Mutating a nanobody against a ribosomal L7Ae family protein

The target is a ribosomal L7Ae/L30e/S12e/Gadd45 family protein from Erysipelotrichaceae.

Target sequence: MDRWQSTLGLAMRARKVVMGDALLKCIQKGQACLVILADDCGENQRKKITDKCAFYHVPLMRVESGAMIDAAVGKSNRKAAAIIDQGFAKTIQSYMKG

Starting nanobody, numbered sequentially along the chain: EVQLVESGGGLVQPGGSLRLSCAASGRTLSNYATAWFRQAPGQEREFVAGISGSGGTTLYADSVRGRFTNSRDNSKNTLYLQMNSLRAEDTAVYYCAAVYGAFKYGLSSSSSYDYWGQGTLVTVSS

In silico complex, binder last:
Amino acid sequence: MDRWQSTLGLAMRARKVVMGDALLKCIQKGQACLVILADDCGENQRKKITDKCAFYHVPLMRVESGAMIDAAVGKSNRKAAAIIDQGFAKTIQSYMKG
Amino acid sequence: EVQLVESGGGLVQPGGSLRLSCAASGRTLSNYATAWFRQAPGQEREFVAGISGSGGTTLYADSVRGRFTNSRDNSKNTLYLQMNSLRAEDTAVYYCAAVYGAFKYGLSSSSSYDYWGQGTLVTVSS
Repeated sequence: MDRWQSTLGLAMRARKVVMGDALLKCIQKGQACLVILADDCGENQRKKITDKCAFYHVPLMRVESGAMIDAAVGKSNRKAAAIIDQGFAKTIQSYMKG
Repeated sequence: EVQLVESGGGLVQPGGSLRLSCAASGRTLSNYATAWFRQAPGQEREFVAGISGSGGTTLYADSVRGRFTNSRDNSKNTLYLQMNSLRAEDTAVYYCAAVYGAFKYGLSSSSSYDYWGQGTLVTVSS
């Protein structure tokens, strides 16, 4: 499991991850420090999330599949996750820069 | 909304060089992944080069690696494609594309990009 996935799992255990129906509202309220979005997300939902992140200036990280998110958080069929803690968000972003 | 306008296309001899520009407006390209695609007559659009939204990794199609250099100047909100050692098969309409977000590797699928320019024609002919 990649380091960003391990960090996401820690953030989930710390209750700093928002998923599902609350995700778009979390972005709108300024609570999201980073959003992770899977490439295999449905086109309409993908567009909606990317538009909201762009509008509210929320960093967005694209990952290859929702399976990577599922593995990190111990769930199924998760295509997106919002991290509401800046420390976890910065750590995850640091692993994307290589 | 992001608007993209390509320029710098034209007629060039084989072995020659050309620099394409793509000026972005509406929003800054920070936090956008960007790419160049091209389409020759009768062919499907193909990936040429891409840059992740964080300004990190540049990805090149194998057919252009070593000849083309993709870059971005965030202070001018502009993408560049330096094309060297041009060949007849490089003749195409070149498009720039953008989508919000950061990727560790550039996305090569045209369906991943939300915003497109109208294209600039590059003709490589003697």

The structures and effects described here are computed predictions, plausible but not verified by measurement.

1. Q: With the starting design as the reference, what does Y100F do in the binder's CDR3 loop? A: It is predicted to weaken binding greatly. Y100 rests against target C53, A54, V58 and L60 and hydrogen-bonds to the backbone of C53 and V58. Phenylalanine keeps most of the packing but has no hydroxyl to make those bonds, which suggests that the ring alone is not enough.

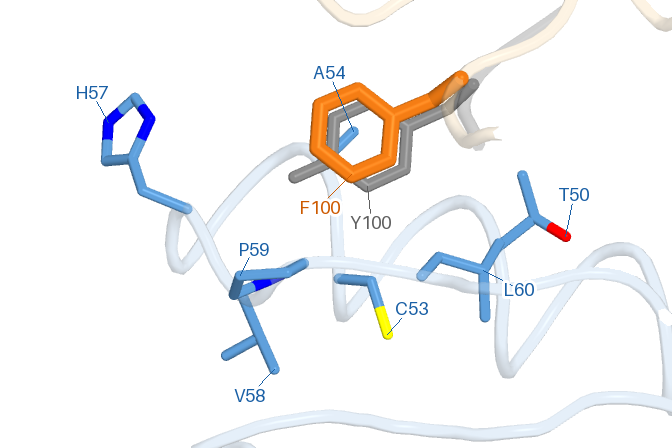
Y100F near target C53, A54, V58 and L60, with the old side chain gray, the new one orange and target residues blue. Here and below, any dashes link polar atoms that lie close in one sampled model; some don't hold up in repeat predictions, and the text doesn't count them.

2. Q: How does Y100V+G101L fare? A: The predicted effect is strongly negative. In the reference, binder G101 only grazes target L60, while the variant cannot be placed reliably on the target. Losing the tyrosine and enlarging its neighbor could both contribute, and this step cannot separate them.

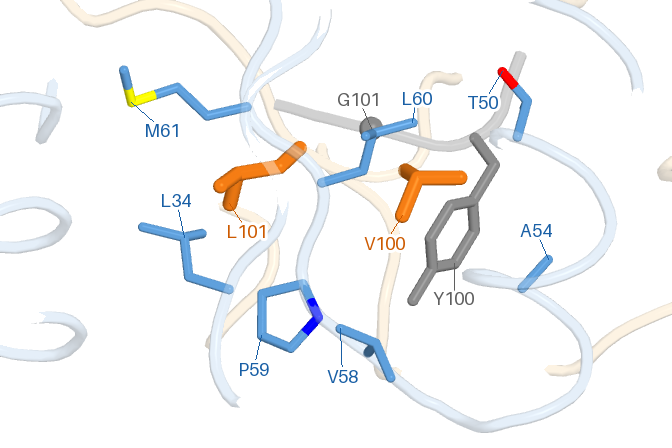
Y100V+G101L with target L34, A54, V58, L60 and M61.

3. Q: What if Y100 stays and the only mutation is G101K? A: This is predicted to be very damaging. The glycine's light contact with target L60 gives way to an uncertain binding arrangement. There may be too little room for lysine beside the target strand, or the loop may need glycine's backbone freedom.

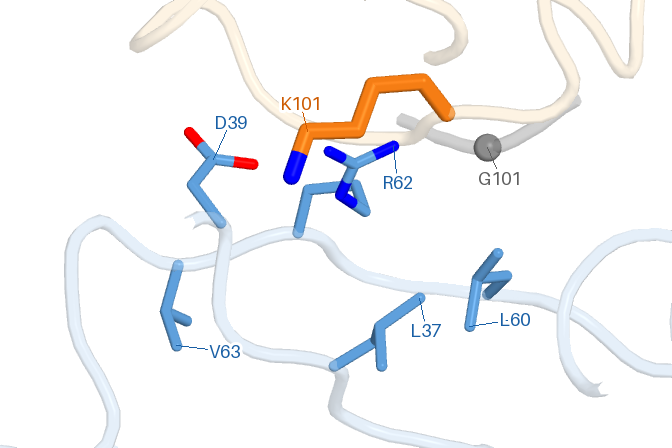
G101K laid onto the earlier design's pose, near target D39, L60 and R62.

4. Q: What follows from making the binder's position 100 acidic with Y100E? A: It is predicted to destabilize the complex severely, and no dependable pose emerges. Charged glutamate cannot donate a hydrogen bond as tyrosine does, and it is probably ill suited to the largely nonpolar patch of target C53, A54, V58 and L60.

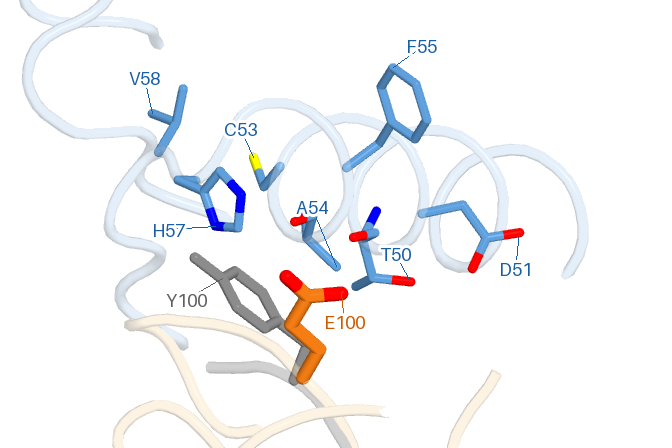
Y100E overlaid on the earlier pose, beside target D51, C53, A54 and V58.

5. Q: And the shorter side chains of Y100D+G101S? A: The pair is predicted to weaken binding sharply, leaving the nanobody's placement unclear. Aspartate lacks the ring and hydroxyl that engage target C53 and V58. Step 4 suggests that an acid here could be enough to cause the loss, so serine's share is unknown.

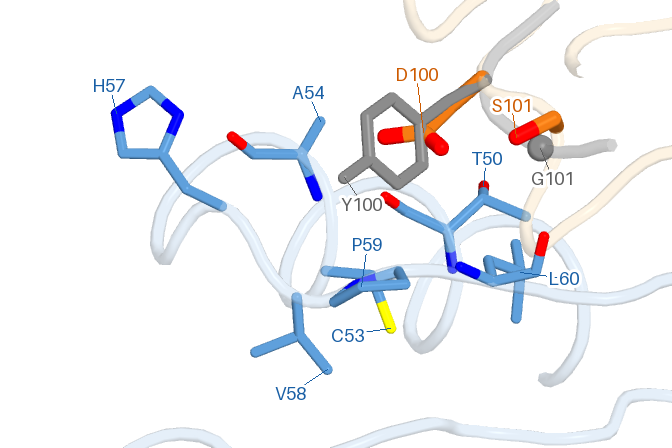
Y100D+G101S superimposed on the earlier pose, with target C53, A54, V58 and L60.

6. Q: What about Y100S, which offers a hydroxyl without a ring? A: The predicted effect is heavily negative, with no trustworthy pose from which to read new contacts. Serine is probably too short to reach the backbone of target C53 and V58 or to cover L60. Taken with step 1, this suggests that the site needs ring and hydroxyl together.

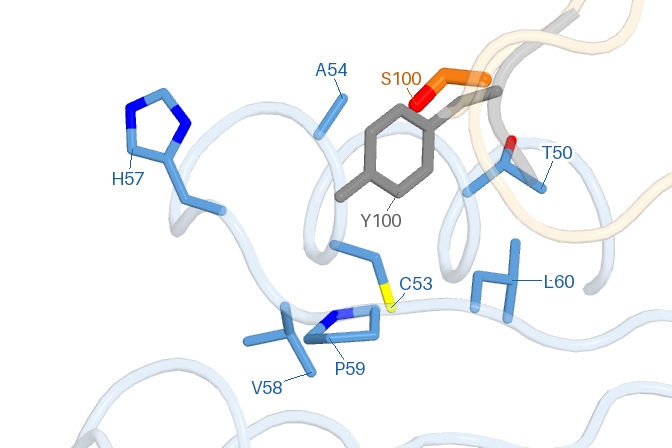
Y100S placed on the earlier pose, among target C53, A54, V58 and L60.

7. Q: Over in the binder's CDR1, what does Y32R do? A: It is predicted to be highly damaging, so the starting design remains the reference. Y32 only brushes target A54, yet the arginine variant has no reliable placement. So faint a contact does not explain the loss; perhaps the tyrosine supports the binder's own loops.

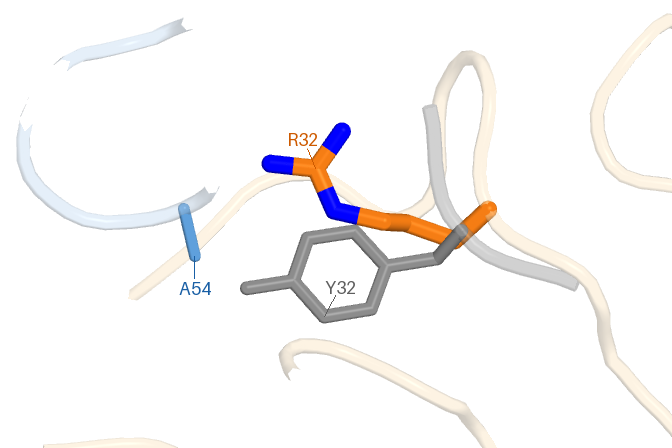
Y32R laid onto the earlier pose, next to target A54.

8. Q: What happens with S109R, farther along CDR3? A: It is predicted to strengthen binding, and this design becomes the reference. S109 has no lasting contact with the target, whereas arginine forms a salt bridge with D39 in a target loop. Binder K104 also gains a main-chain hydrogen bond with target R62. The long, positive side chain probably helps by reaching a charge that serine leaves unused.

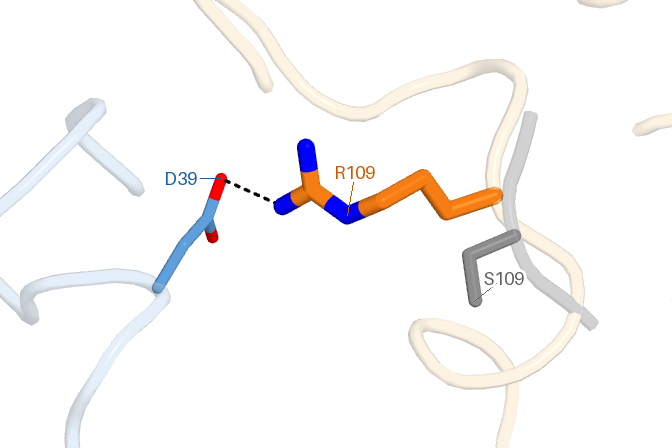
S109R with target D39.

9. Q: With R109 in place, what is the effect of A102F? A: It is predicted to be tolerated, with little change, and is not kept. Both residues pair their backbone with that of target L60 and R62, and phenylalanine adds packing against L60, M61 and M96. That extra hydrophobic contact brings no clear benefit in this background.

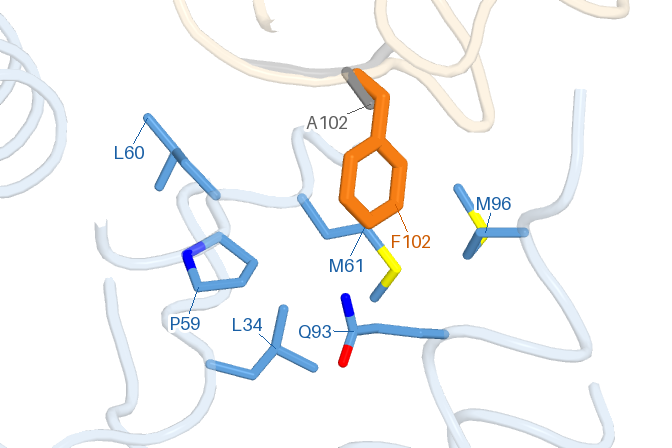
A102F among target L34, L60, M61 and M96.

10. Q: How does the neighboring mutation F103L turn out? A: It is predicted to destabilize the complex and is set aside. Leucine lies against target R62, as phenylalanine does, and binder Y105 gains contact with target V63. A flat ring may cover arginine better in this setting, but the contacts alone do not account for the decline.

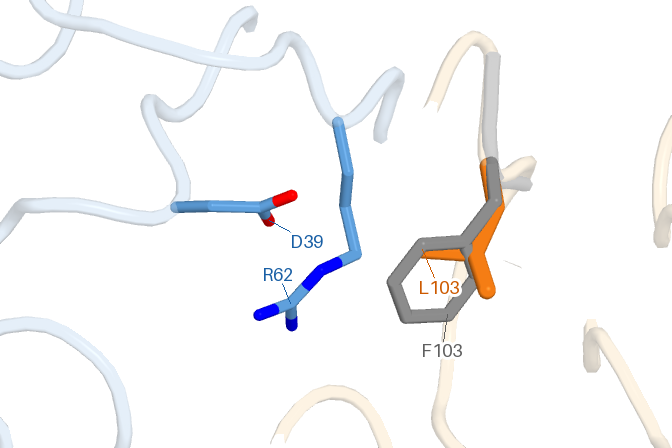
F103L beside target D39 and R62.

11. Q: What comes of adding negative charge with K104E+S112E? A: The pair is predicted to weaken binding greatly, and its pose is unresolved. In the reference, K104 touches target M96 and shares a backbone hydrogen bond with R62, while S112 skims target R46 and R62. Acids might seem suited to those arginines, but they may instead disturb the loop or be costly to strip of water. Neither mutation can be blamed individually.

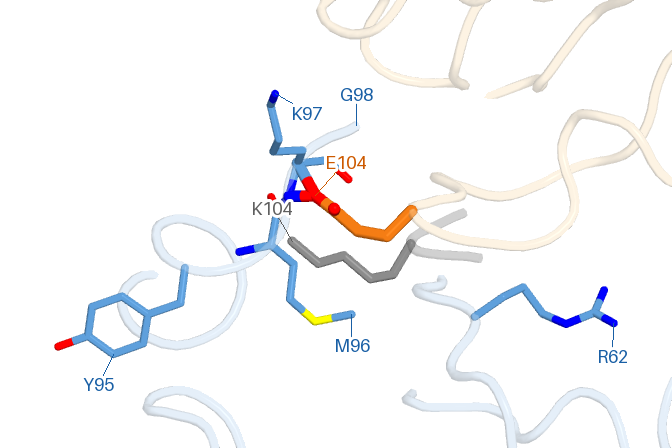
K104E near target R62, M96, K97 and G98.

12. Q: What does G101H+A102I do to the interface? A: Its predicted effect is strongly negative, and the binder shifts position. H101 contacts target R62 and bonds to its backbone. I102 meets target P59 and Q93, keeping the backbone bond to L60 but not to R62. Binder F103 moves from target R62 to M96, and binder K104 loses its hold on both. As in step 3, replacing glycine may distort the loop, though isoleucine could contribute.

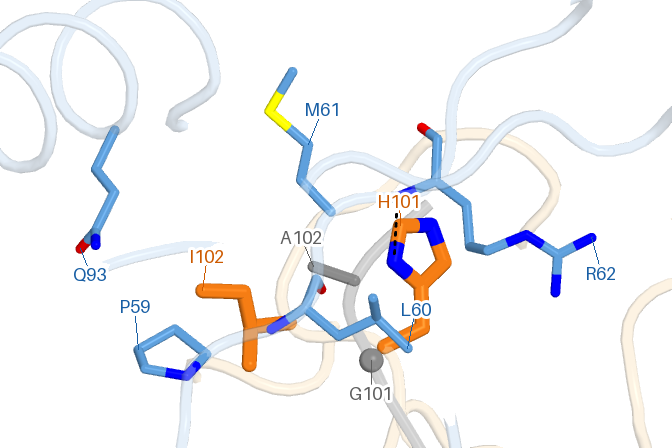
G101H+A102I with target P59, L60, R62 and Q93.

13. Q: What happens when the mutations of steps 9 and 10 are combined as A102F+F103L? A: The combination is predicted to be advantageous, and both join R109 in the reference. F102 keeps the backbone bonds to target L60 and R62 and adds packing with M61 and K97, while L103 stays against R62. Binder K104 trades its bond to target R62 for one to the backbone of M96, and binder Y105 meets target V63. Since neither mutation helps alone, these neighbors probably influence each other's fit.

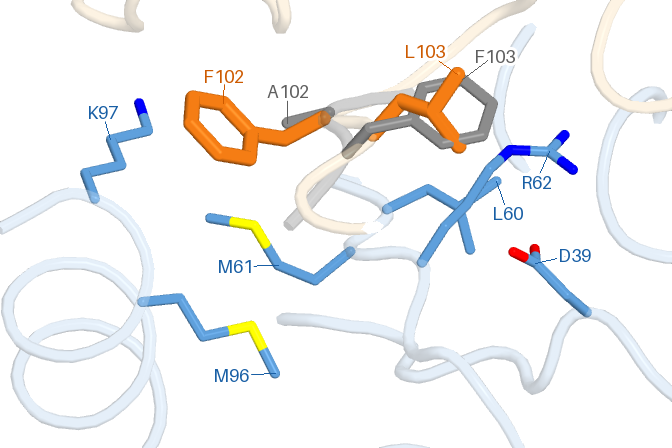
A102F+F103L alongside target L60, M61, R62, M96 and K97.

14. Q: How does a polar side chain fare in L103N? A: It is predicted to stabilize the complex and is carried forward. Where leucine leans on target R62, asparagine hydrogen-bonds to that residue's backbone and contacts M61. Binder F102 gains packing with target L34 and P59, and binder G56 gains a backbone bond with target G98. Bonds from binder Y100 and F102 to target R62, and from binder K104 to target M96, are lost. The amide may be a better partner for the exposed backbone of the target strand.

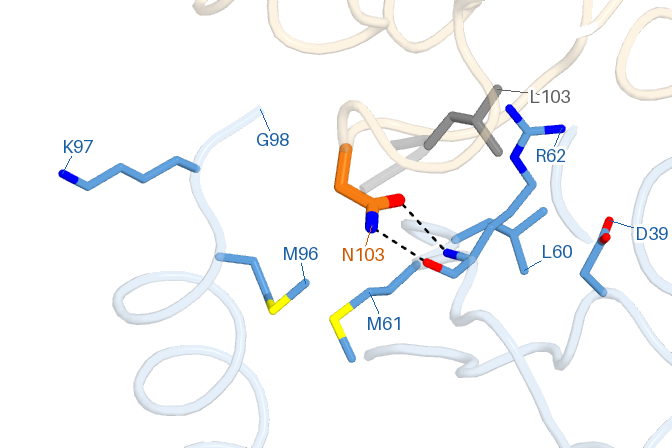
L103N with target M61, R62, M96 and G98.

15. Q: What does adding a hydroxyl through F102Y change? A: The predicted effect is about neutral, so F102 stays. Phenylalanine nestles among target L34, P59, L60, M61, Q93 and M96, whereas tyrosine lies against M61 and K97 and restores the backbone bond to R62. Binder N103 and G56 lose their new contacts, but binder S54, Y100 and D114 gain interactions with target K97, C53 and K47, respectively. The gains and losses appear to cancel.

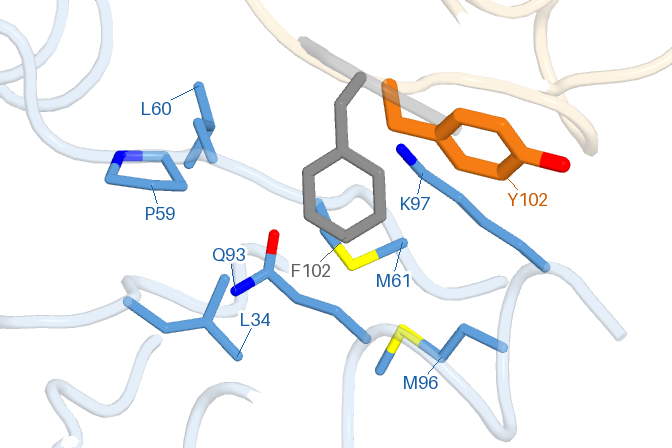
F102Y among target L34, P59, M61, Q93 and K97.

16. Q: How does Y100V, made by itself, affect the present reference? A: It is predicted to be severely damaging. Valine touches target T50 and A54 but gives up the packing with C53 and L60 and the bond to V58. Binder R27 and G56 also lose their bonds to target A54 and G98, respectively. Even this remodeled interface seems to depend on tyrosine's reach and hydroxyl.

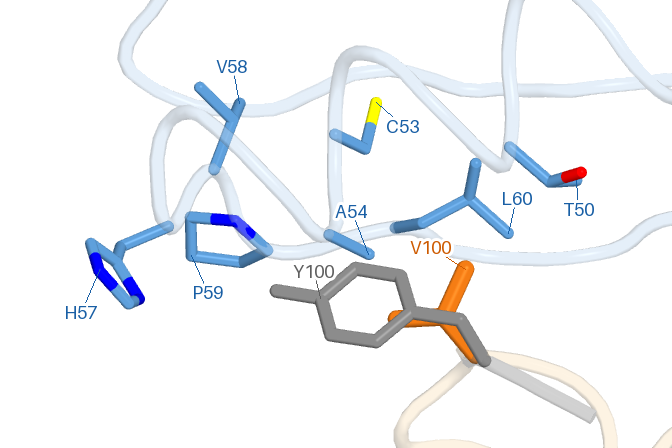
Y100V near target T50, C53, A54, V58 and L60.

17. Q: What results from the larger side chain of S112W? A: It is predicted to destabilize the complex greatly and is dropped. The serine's backbone hydrogen bond to target R62 gives way to tryptophan packing. Binder N103 loses its contacts with target M61 and R62, and binder G56 its bond to G98, while binder Y100 and F102 regain bonds to target C53 and R62. Similar exchanges leave step 15 neutral, so the likelier cause is the bulk or the lost bond at position 112.

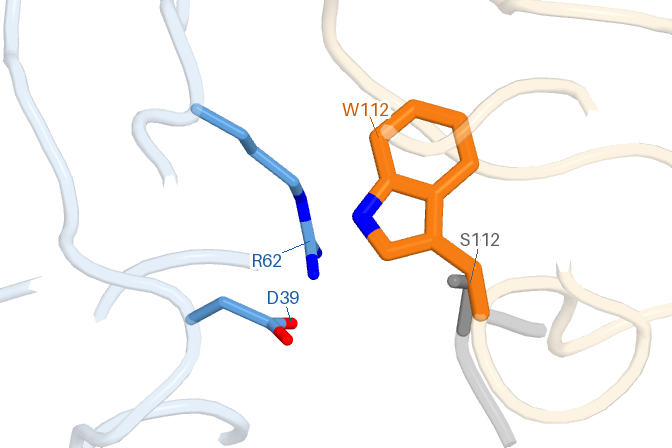
S112W beside target D39 and R62.

18. Q: In the binder's CDR2, what does G56L do? A: It is predicted to be tolerated without clear gain, leaving the reference unchanged. Glycine's backbone bond with target G98 is replaced by leucine packing against K97 and G98, and binder K104 also reaches G98. At this end of the target chain, one kind of contact seems able to stand in for another.

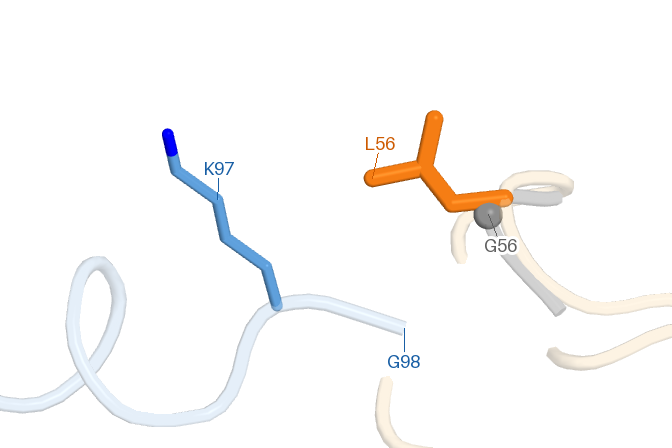
G56L with target K97 and G98.

The best design overall comes from step 14. It carries A102F+F103N+S109R and is predicted to bind far better than the starting nanobody.

Final sequence: EVQLVESGGGLVQPGGSLRLSCAASGRTLSNYATAWFRQAPGQEREFVAGISGSGGTTLYADSVRGRFTNSRDNSKNTLYLQMNSLRAEDTAVYYCAAVYGFNKYGLSRSSSYDYWGQGTLVTVSS

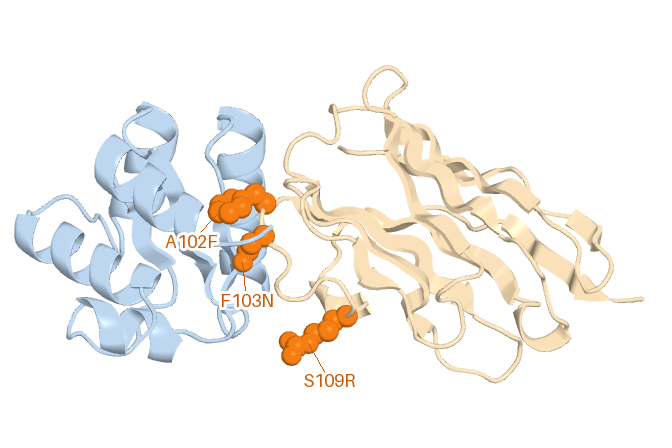
The whole final complex, with the target pale blue, the binder pale orange and the side chains that differ from the start as orange spheres.

What does this target want from a binder? The predictions favor a CDR3 that lies along the target strand from L60 to V63, anchored by tyrosine at binder position 100, whose ring covers target C53, A54 and L60 while its hydroxyl reaches the backbone of V58. They favor an aromatic residue, F or Y, at 102 near target M61, together with asparagine at 103 facing the backbone of target R62. These positions are best judged as a pair. At 109 they favor arginine, opposite target D39.

Supporting contacts in the model, not probed by mutation, come from binder R27 on target A54 and F55, binder Y105 on target D39 and R62 to E64, and a salt bridge from binder D114 to target R46. CDR2 gathers around target G98 and accepts glycine or leucine at position 56.

The predictions argue against replacing binder Y100, even with phenylalanine, and against enlarging G101. They also disfavor arginine at 32, tryptophan at 112, the acidic pair K104E+S112E, and leucine at 103 while 102 is still alanine.